# Mutating a nanobody against TsaE

The target is the bacterial tRNA threonylcarbamoyladenosine biosynthesis protein TsaE.

Target sequence: MASASNGWRRPAISTSVDTSSVEETHELGRRLGSALKAGDVVGLEGDLGTGKTELVRGIAEALEVTGSVHSPTFVLHHRYQGRLPIEHFDLYRLEGMAWVDTGLDEPAPDAVTLIEWPERAGVLNAWATTLIRLTSRSANQRRLTLVRGPDRVREVFEHAPRD

Starting nanobody, numbered sequentially along the chain: EVQLVESGGGLVQPGRSLTLSCAASGFTTDPSFSGWYRQAPGKQRELVAAIIGWIIVVADSVKGRFTISRDNAKNSIYLQMNSLRPEDTALYYCAIIIQEEVGGGGIEPYRYWGQGTQVTVSS

Predicted complex (target, then binder):
């Protein structure tokens, strides 16, 4: 039940977290990963150097992935196994490419899907159950904005890590 | 051993269609990437279309004209090319990436290429 009126739209609650170090971005990823469930599709928009891969490392740690986690920039896709399977895409190198909706394909329902640069594949942003935009504020400062996500993810951003 | 054999290239007139096929063998794990690249003389190889996990992408320059598909029963990858133009003239390669378990529990991606099939679009 919505309480907002037409003449007074509720302000868009900007759910953003500022981080001041690699460690803080990693911790946010850990908390986010603890809130993810099978079937979640997390899109990460942001330029190079904004912390996307460090966020993914935190997520992977929370999901108990063993081994190295790297952006799959050159191979476009990696699978990892943790508590849940993880499908990790990096679409950076797909500039000039368009996604084709076949109507028959969908994200793996038993996995968490992480997509770096989802905007490179056109409508893939519409598939993301969680969409996060990362921007660099300075050499060590990042802002992570939750563009959309379920309540369990929103709570992570509203109760940002203290470390 | 992993083998990829392309076929279906040839000389065609502008506006016509071709279907390229890539027969793949020598592996048991489904590829995480299946794609078609092309290289025209004097140009860099470019990705034309790919199946990446469950995501299908095509180059903007061929969107609406080219369609990639895969037939798992035949272990084959196809590129349907419609409304061909002279600028589509190139050597076309299929490629796959297979992620294989290695010692110590690691998973390593291996990329494999076919030898290529020539497509020439000329009036």
């Amino acid at each position: 039940m919505a309480s907002a009126s037409n003449g007074w739209r509720r302000p868009a609650i900007s759910t953003s977290v500022d981080t001041s170090s690699v460690e803080e971005t990693h911790e946010l990823g850990r908390r986010l990963g603890s809130a993810l469930k099978a079937g979640d599709v997390v899109g990460l928009e942001g330029d190079l150097g904004t912390g996307k891969t460090e966020l993914v490392r935190g997520i992977a740690e929370a999901l108990e992935v063993t081994g190295s986690v790297h952006s799959p920039t050159f191979v476009l896709h990696h699978r990892y196994q943790g508590r849940l399977p993880i499908e990790h895409f990096d679409l950076y190198r797909l500039e000039g490419m368009a996604w084709v909706d076949t109507g028959l394909d969908e994200p793996a329902p038993d996995a968490v899907t992480l997509i770096e640069w989802p905007e490179r594949a056109g409508v893939l942003n519409a598939w993301a159950t969680t969409l996060i935009r990362l921007t660099s504020r300075s050499a060590n400062q990042r802002r992570l904005t939750l563009v959309r996500g379920p309540d369990r993810v929103r709570e992570v951003f509203e109760h940002a890590p203290r470390d | 051993e992993v083998q990829l054999v392309e076929s279906g290239g040839g000389l065609v007139q502008p506006g016509r269609s071709l279907t390229l096929s890539c027969a793949a063998s020598g592996f048991t794990t489904d590829p995480s990437f299946s794609g078609w690249y092309r290289q025209a003389p004097g140009k860099q190889r470019e990705l034309v279309a790919a199946i990446i996990g469950w995501i299908i992408v095509v180059a903007d320059s061929v969107k609406g004209r080219f369609t990639i598909s895969r037939d798992n029963a035949k272990n084959s990858i196809y590129l349907q090319m419609n409304s061909l133009r002279p600028e589509d003239t190139a050597l076309y390669y299929c490629a796959i990436i297979i992620q294989e378990e290695v010692g110590g529990g690691g998973i390593e991606p291996y990329r494999y290429w076919g030898q290529g099939t020539q497509v020439t679009v000329s009036s």

Every structure and every change in binding described here is a computed prediction, and none has been measured.

## 1. Trp54Phe and Ile56Leu

What is the predicted binding outcome of Trp54Phe and Ile56Leu, both in the binder's CDR2?

Result: An improvement, and this mutant becomes the current lead. The smaller ring of Phe54 meets the same target residues as the tryptophan: Phe89, Glu106, Pro107, Thr113 and Trp127. Binder Leu56 keeps the packing and backbone hydrogen bond with target Val100. With the partners unchanged, the contacts do not explain the gain.

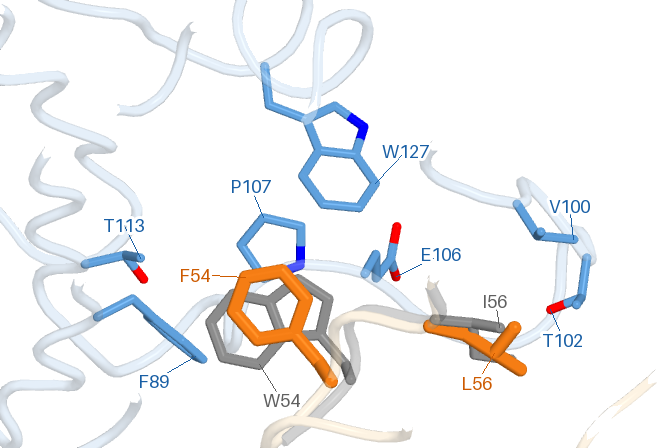
Trp54Phe and Ile56Leu, with old side chains in gray, new ones in orange and target residues, including Phe89, Val100 and Trp127, in blue. Each close-up shows one of several predicted models, with close polar atoms joined by dashes; the text counts only contacts that most of the models share.

## 2. Ala59Ile and Gln99Thr

How would you characterise the impact of Ala59Ile in CDR2 and Gln99Thr in CDR3 on the modelled bound state?

Result: It is destabilised, and the current lead stays. In the lead, binder Ala59 grazes target Gly96 and Met97, while binder Gln99 hydrogen-bonds to the backbone of target His77 and rests against His78. A shorter threonine might not reach that far, but the mutant cannot be placed reliably, so the cause remains open.

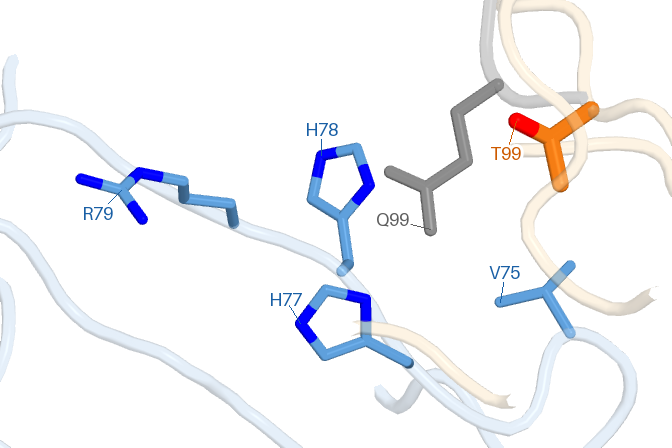
Gln99Thr, with target Val75, His77, His78 and Arg79.

## 3. Ser32Asn and Gly106Asp

After Ser32Asn in CDR1 and Gly106Asp in CDR3, is the nanobody a worse binder than the current lead?

Result: No, it is predicted to bind better, and both mutations carry forward. Where serine only leans on target His77, Asn32 adds hydrogen bonds to it. Binder Asp106 brushes target Gly67 and Ser68, whereas glycine has no steady partner. Binder Asp30 and Gln99 also engage target Arg79, although Gln99 gives up its bond to the His77 backbone. The richer polar network plausibly helps, but neither mutation can be credited alone.

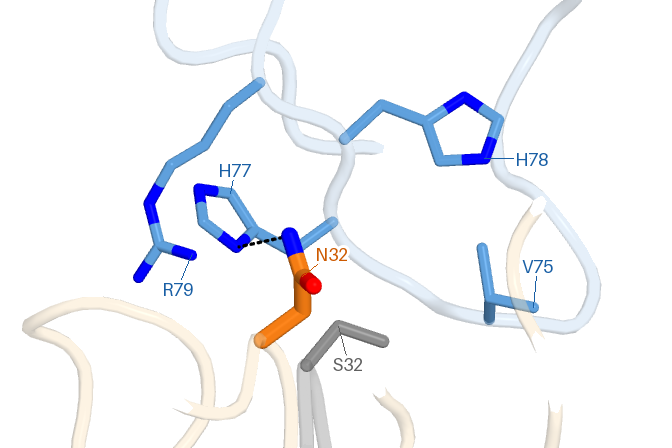
Ser32Asn, with target Val75, His77, His78 and Arg79.

## 4. Val57Phe

How does Val57Phe in CDR2 alter the predicted interaction between binder and target?

Result: The interaction is enhanced, and Phe57 joins the current lead. Valine touches target Leu94, Met97 and Ala98. Phenylalanine keeps these and extends to Leu91, Trp99 and Ala121, while binder Ile55 gains target Trp127. The likely lesson is that this hydrophobic pocket has more room than valine fills, and a ring buries more of its surface.

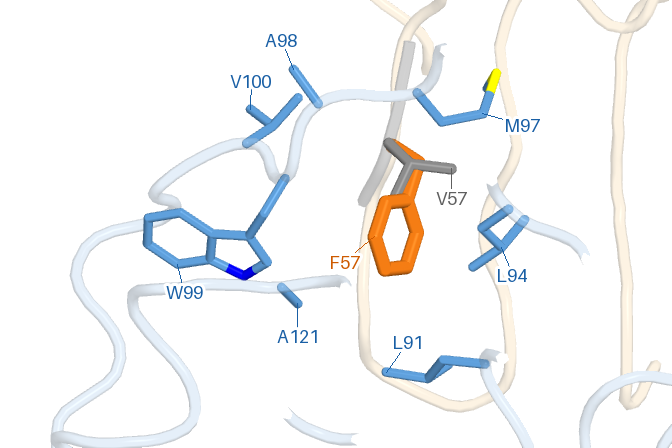
Val57Phe among target Leu91, Leu94, Met97, Trp99 and Ala121.

## 5. Gly53Pro and Leu56Ile

Do Gly53Pro and Leu56Ile, both in CDR2, compromise predicted binding?

Result: Yes, severely, so neither is kept. Binder Gly53 skims target His77, Arg79 and Phe89, whereas proline presses against His77. Binder Ile56 keeps leucine's contacts with target Val100 and Thr102. Although binder Gln99 regains its bond to target His77, binder Asp30 loses its bond to Arg79, and binder Asn32 and Ile52 lose packing against His77 and Leu94 respectively. Proline's rigid backbone may displace its neighbours, though the pairing prevents a firm attribution.

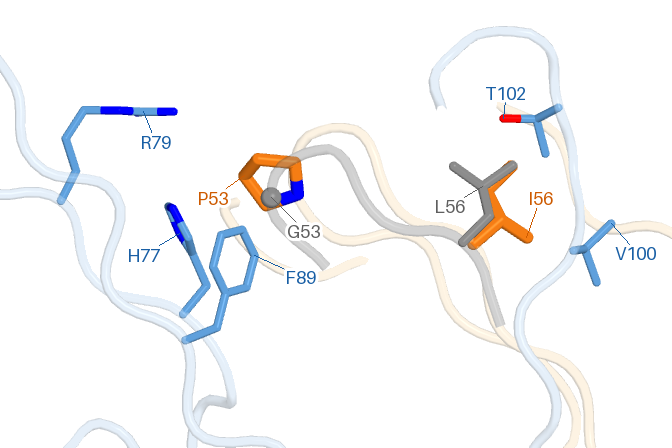
Gly53Pro and Leu56Ile, with target His77, Arg79, Phe89, Val100 and Thr102.

## 6. Phe57Leu and Gln99Tyr

Which way does the predicted affinity move with Phe57Leu in CDR2 and Gln99Tyr in CDR3?

Result: Steeply downward, and the current lead stands. The mutant has no trustworthy bound structure, so we can reason only from the old contacts. Leucine may underfill the pocket reaching target Leu91 and Ala121, and tyrosine may be unable to copy glutamine's hydrogen bond, which in the lead now goes to the backbone of target Arg79.

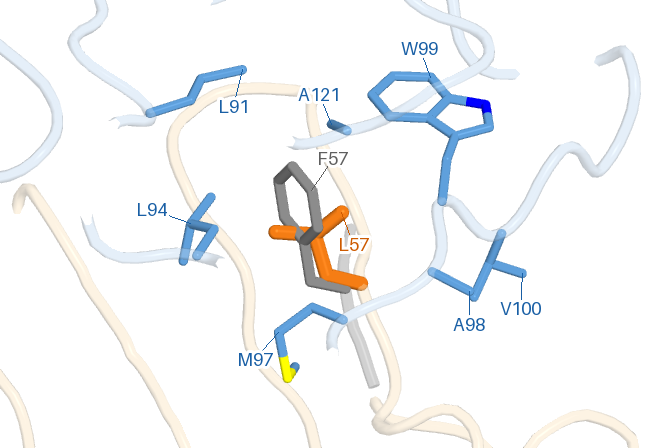
Phe57Leu, with target Leu91, Leu94, Met97, Trp99 and Ala121.

## 7. Ile107Thr

What is the computed binding outcome of Ile107Thr in CDR3?

Result: A reduction, so isoleucine stays. It has no steady target contact in this lead, and the smaller, more polar threonine only brushes target His78. Further away, binder Phe54 loses target Thr113 and binder Phe57 loses target Leu91. That suggests a shift in how the nanobody sits, since the local contacts explain little.

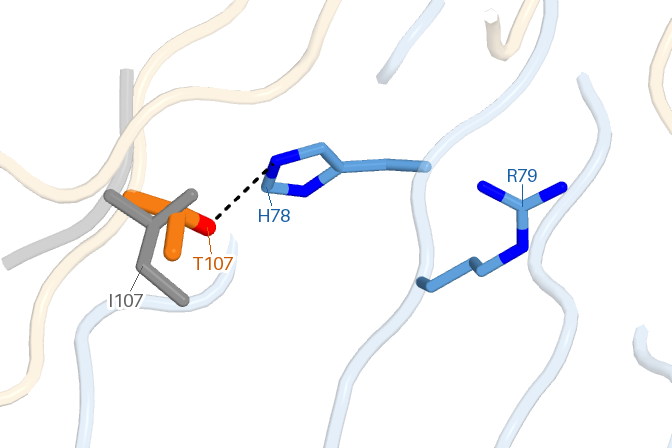
Ile107Thr, with target His78 and Arg79.

## 8. Asn32Asp and Leu56Ile

What do Asn32Asp in CDR1 and Leu56Ile in CDR2 do to the modelled bound state?

Result: It is strongly destabilised, and both are dropped. In the lead, binder Asn32 hydrogen-bonds to the backbone and side chain of target His77, and binder Leu56 lies against target Val100 and Thr102. Aspartate replaces an amide that can donate hydrogen bonds with a charged acceptor, which could upset that arrangement. The mutant's placement is too uncertain to check this.

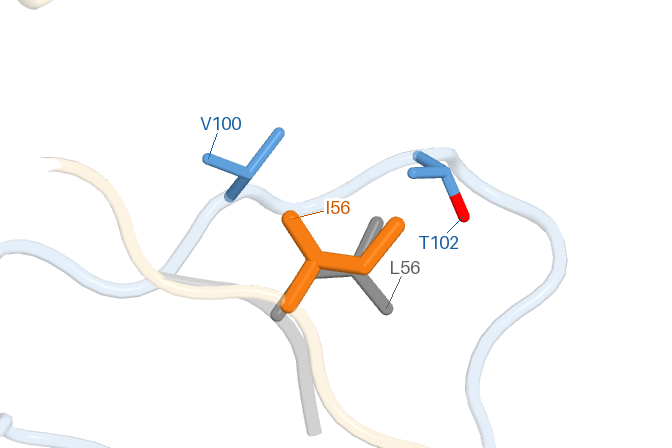
Leu56Ile, with target Val100 and Thr102.

## 9. Leu56Ile and Phe57Gly

With Leu56Ile and Phe57Gly in CDR2, does the nanobody bind worse than the current lead?

Result: Yes, it is predicted to bind far worse, and the lead is unchanged. Binder Ile56 keeps the backbone bond to target Val100 but no longer packs against it. Gly57, lacking a side chain, merely skirts target Met97, Ala98 and Trp99. Binder Ile52 and Ile55 pick up target Trp99, with Ile55 leaving Trp127. The emptied pocket is a likely cost, though position 56 may contribute.

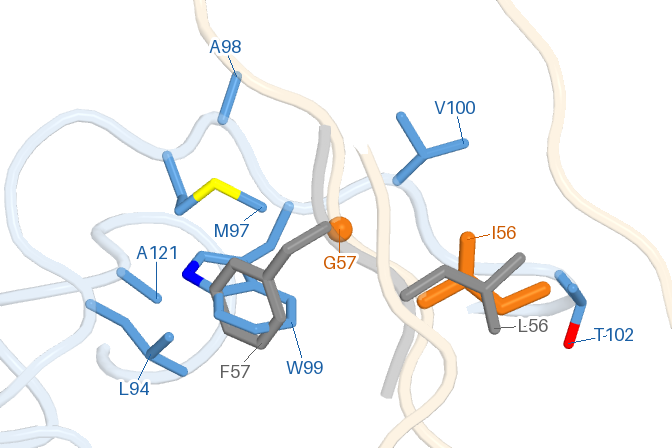
Phe57Gly and Leu56Ile, with target Leu94, Met97, Trp99, Val100 and Thr102.

## 10. Asn32Thr and Gln99Tyr

How do Asn32Thr in CDR1 and Gln99Tyr in CDR3 alter the computed interaction?

Result: It is greatly diminished, and neither carries forward. The mutant removes the amides that hydrogen-bond to target His77 and Arg79. Threonine may be too short and tyrosine too bulky to stand in for them, but no dependable complex emerges to show their contacts.

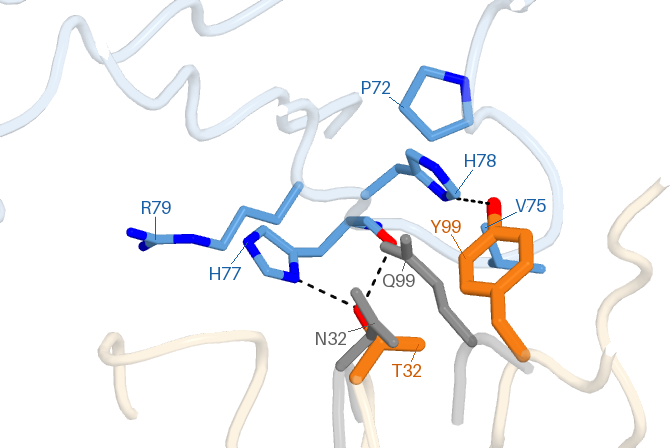
Gln99Tyr and Asn32Thr, with target Pro72, Val75, His77, His78 and Arg79.

## 11. Ile55Leu and Pro109Ser

Do Ile55Leu in CDR2 and Pro109Ser in CDR3 compromise binding?

Result: No, they are predicted to strengthen it, and the mutant becomes the current lead. Binder Leu55 retains isoleucine's contacts with target Phe89 and Trp127 and adds Trp99 and Leu124. Binder Ser109 rests against target Val75 just as proline does. Leucine branches further from the backbone and may fit this hydrophobic patch better, although a more flexible CDR3 could also matter.

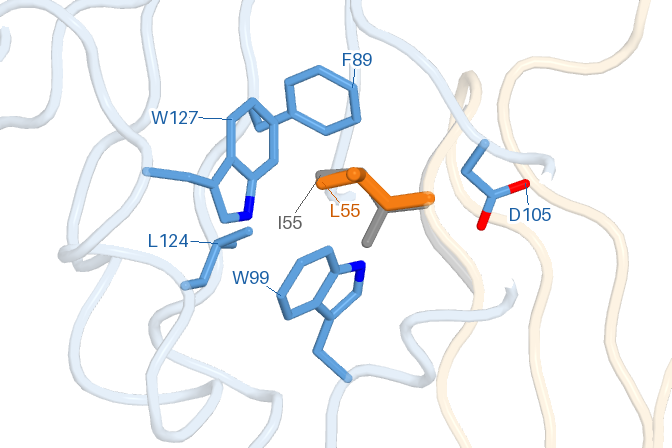
Ile55Leu among target Phe89, Trp99, Leu124 and Trp127.

## 12. Phe57Met and Ala59Thr

In which direction do Phe57Met and Ala59Thr, both in CDR2, move the expected affinity?

Result: Downward, so the current lead holds. Methionine still meets target Leu94, Met97, Ala98 and Trp99 but misses Leu91 and Ala121. Threonine, like alanine, hardly engages target Gly96 and Met97. Binder Leu55 picks up target Leu91, while binder Phe54 loses target Glu87. A flexible chain seems to fill the pocket less well than a ring, though its effect is not isolated.

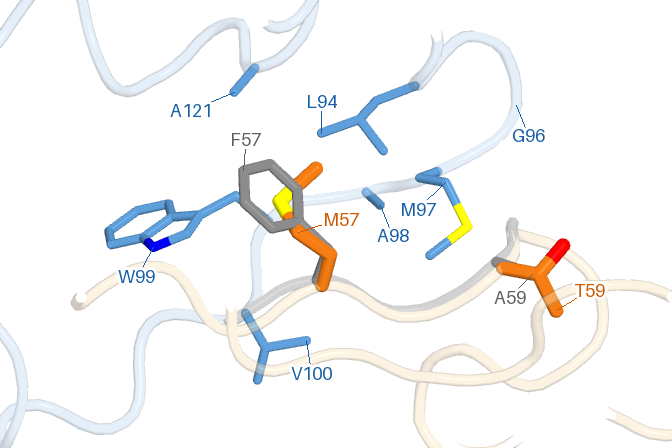
Phe57Met and Ala59Thr, with target Leu94, Gly96, Met97, Trp99 and Ala121.

## 13. Leu56Thr and Gln99Tyr

What binding outcome is predicted for Leu56Thr in CDR2 with Gln99Tyr in CDR3?

Result: A large reduction, and both are discarded. Binder Thr56 keeps the backbone bond to target Val100, touches Thr102 and hydrogen-bonds to Asp105. Binder Tyr99 leaves target Arg79 for Val75, His77 and His78, bonding to the histidines' backbone. Meanwhile binder Asp30 and Asn32 lose their hydrogen bonds to target Arg79 and His77. The new bonds apparently cannot make up for the network they replace.

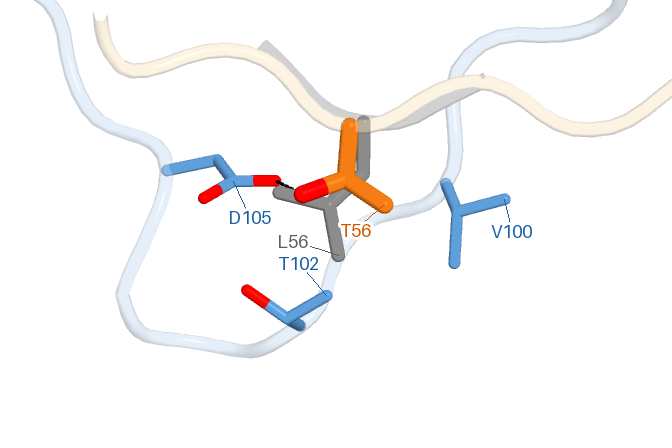
Leu56Thr, with target Val100, Thr102 and Asp105.

## 14. Ile52Leu and Phe57Ile

How would you describe the effect of Ile52Leu and Phe57Ile, both in CDR2, on the computed bound state?

Result: It is destabilised, and the current lead remains. Binder Leu52 keeps target Leu76 and Phe89 but trades Leu94 for His77. Binder Ile57 falls short of target Leu91, Trp99 and Ala121, as valine does. Binder Phe54 and Leu55 also lose target Glu87 and Phe89 respectively. Looser hydrophobic packing is a reasonable explanation, and both mutations may contribute.

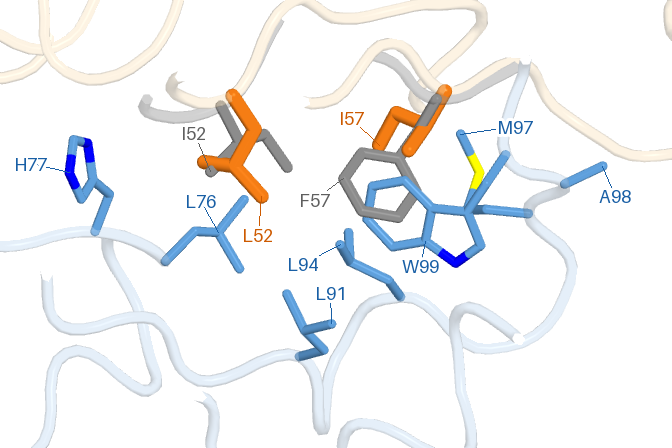
Phe57Ile and Ile52Leu, with target Leu76, His77, Leu91, Leu94 and Trp99.

## 15. Leu56Trp and Gln99Trp

Do Leu56Trp in CDR2 and Gln99Trp in CDR3 make a worse binder than the current lead?

Result: Yes, predicted binding is much worse, and neither is kept. Binder Trp56 preserves the backbone bond to target Val100, contacts Thr102 and hydrogen-bonds to Asp105. The tryptophan at binder position 99 lies against target Arg79 without glutamine's hydrogen bond. Binder Asp30 and Asn32 lose hydrogen bonds too, and binder Ile107 parts from target His78. Bulk beside this polar network may be the trouble.

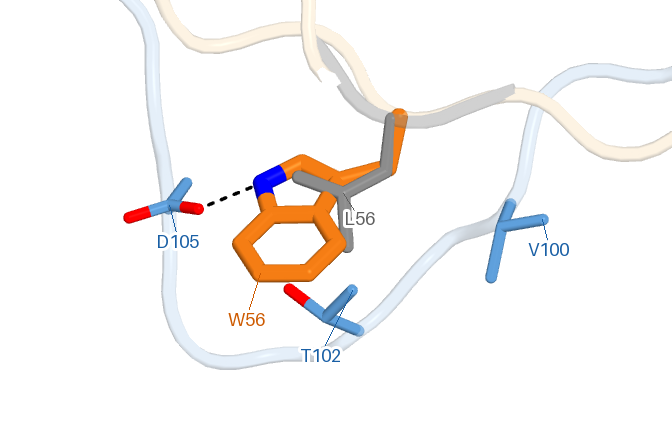
Leu56Trp, with target Val100, Thr102 and Asp105.

## 16. Gln99Tyr

Does Gln99Tyr in CDR3, on its own, compromise predicted binding?

Result: Yes, heavily, so glutamine stays. Tyrosine settles against target His78, giving up the packing and hydrogen bond with Arg79. Binder Asp30 loses its bond to target Arg79, binder Asn32 its packing against His77, and binder Asp106 its bond to the Ser68 backbone, although binder Ile107 gains target His70. This mutation suffices for a large loss, so it may account for much of the damage in the earlier pairs containing it.

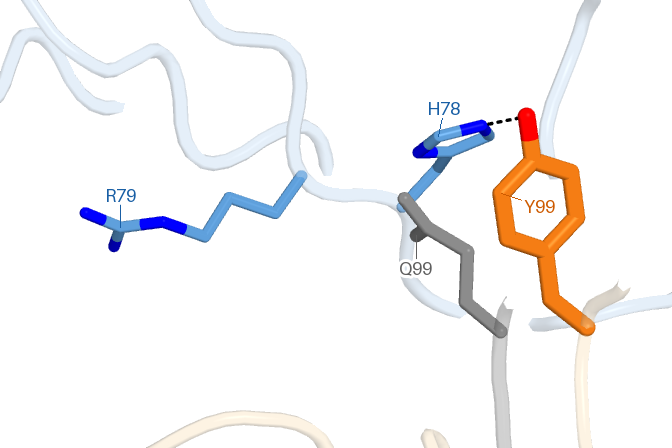
Gln99Tyr, with target His78 and Arg79.

## 17. Ala59Trp and Asp106Gln

Which way does the modelled affinity move with Ala59Trp in CDR2 and Asp106Gln in CDR3?

Result: Downward, and the current lead is retained. Tryptophan makes fuller contact with target Gly96 and Met97 than alanine does. However, binder Asp106 hydrogen-bonds to the backbone and side chain of target Ser68 in this lead, whereas glutamine only grazes Ser68 and His70. The lost bonds may outweigh the added packing, or the large ring may itself fit poorly.

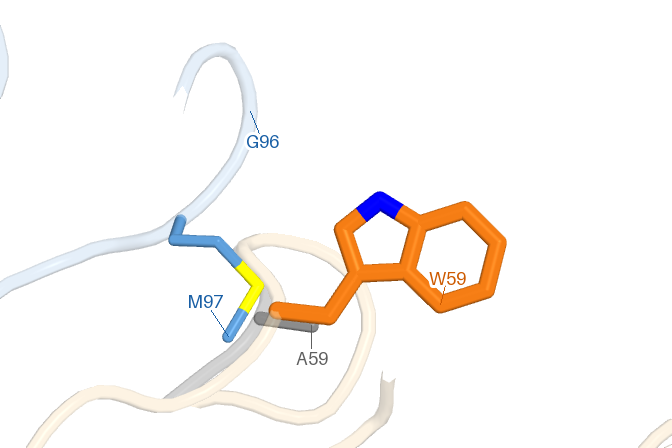
Ala59Trp, with target Gly96 and Met97.

## What TsaE wants from a binder

The best design overall is mutant 11, which carries Ser32Asn, Trp54Phe, Ile55Leu, Ile56Leu, Val57Phe, Gly106Asp and Pro109Ser. It is predicted to bind far better than the starting nanobody, with a confidently modelled interface.

Final sequence: EVQLVESGGGLVQPGRSLTLSCAASGFTTDPNFSGWYRQAPGKQRELVAAIIGFLLFVADSVKGRFTISRDNAKNSIYLQMNSLRPEDTALYYCAIIIQEEVGGGDIESYRYWGQGTQVTVSS

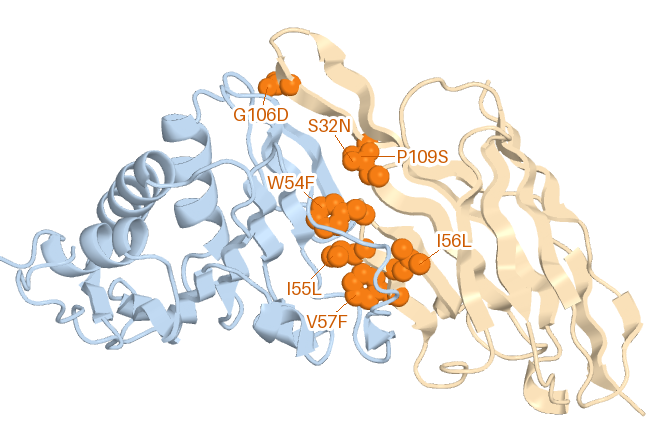
The whole final complex, with the target in pale blue, the binder in pale orange and side chains that differ from the start as orange spheres.

The predictions favor a hydrophobic CDR2 anchored by backbone hydrogen bonds from binder Leu56, Val58 and Asp60 to target Val100, Ala98 and Gly96. Binder Ile52, Phe54 and Leu55 gather around target Phe89. The clearest gain comes from phenylalanine at binder position 57, which reaches target Leu91, Trp99 and Ala121.

They also favor well-matched polar groups beside that core: amides at binder positions 32 and 99 for target His77 and Arg79, and aspartate at binder position 106 for target Ser68. Of these, only glutamine at 99 is supported by a single mutation.

The predictions argue most directly against tyrosine at binder position 99 and threonine at 107. Paired mutations add caution about non-aromatic residues at 57, proline at 53, larger residues at 59 and replacing Leu56. Above all, they disfavor gaining contacts at the expense of the hydrogen bonds around target His77 and Arg79.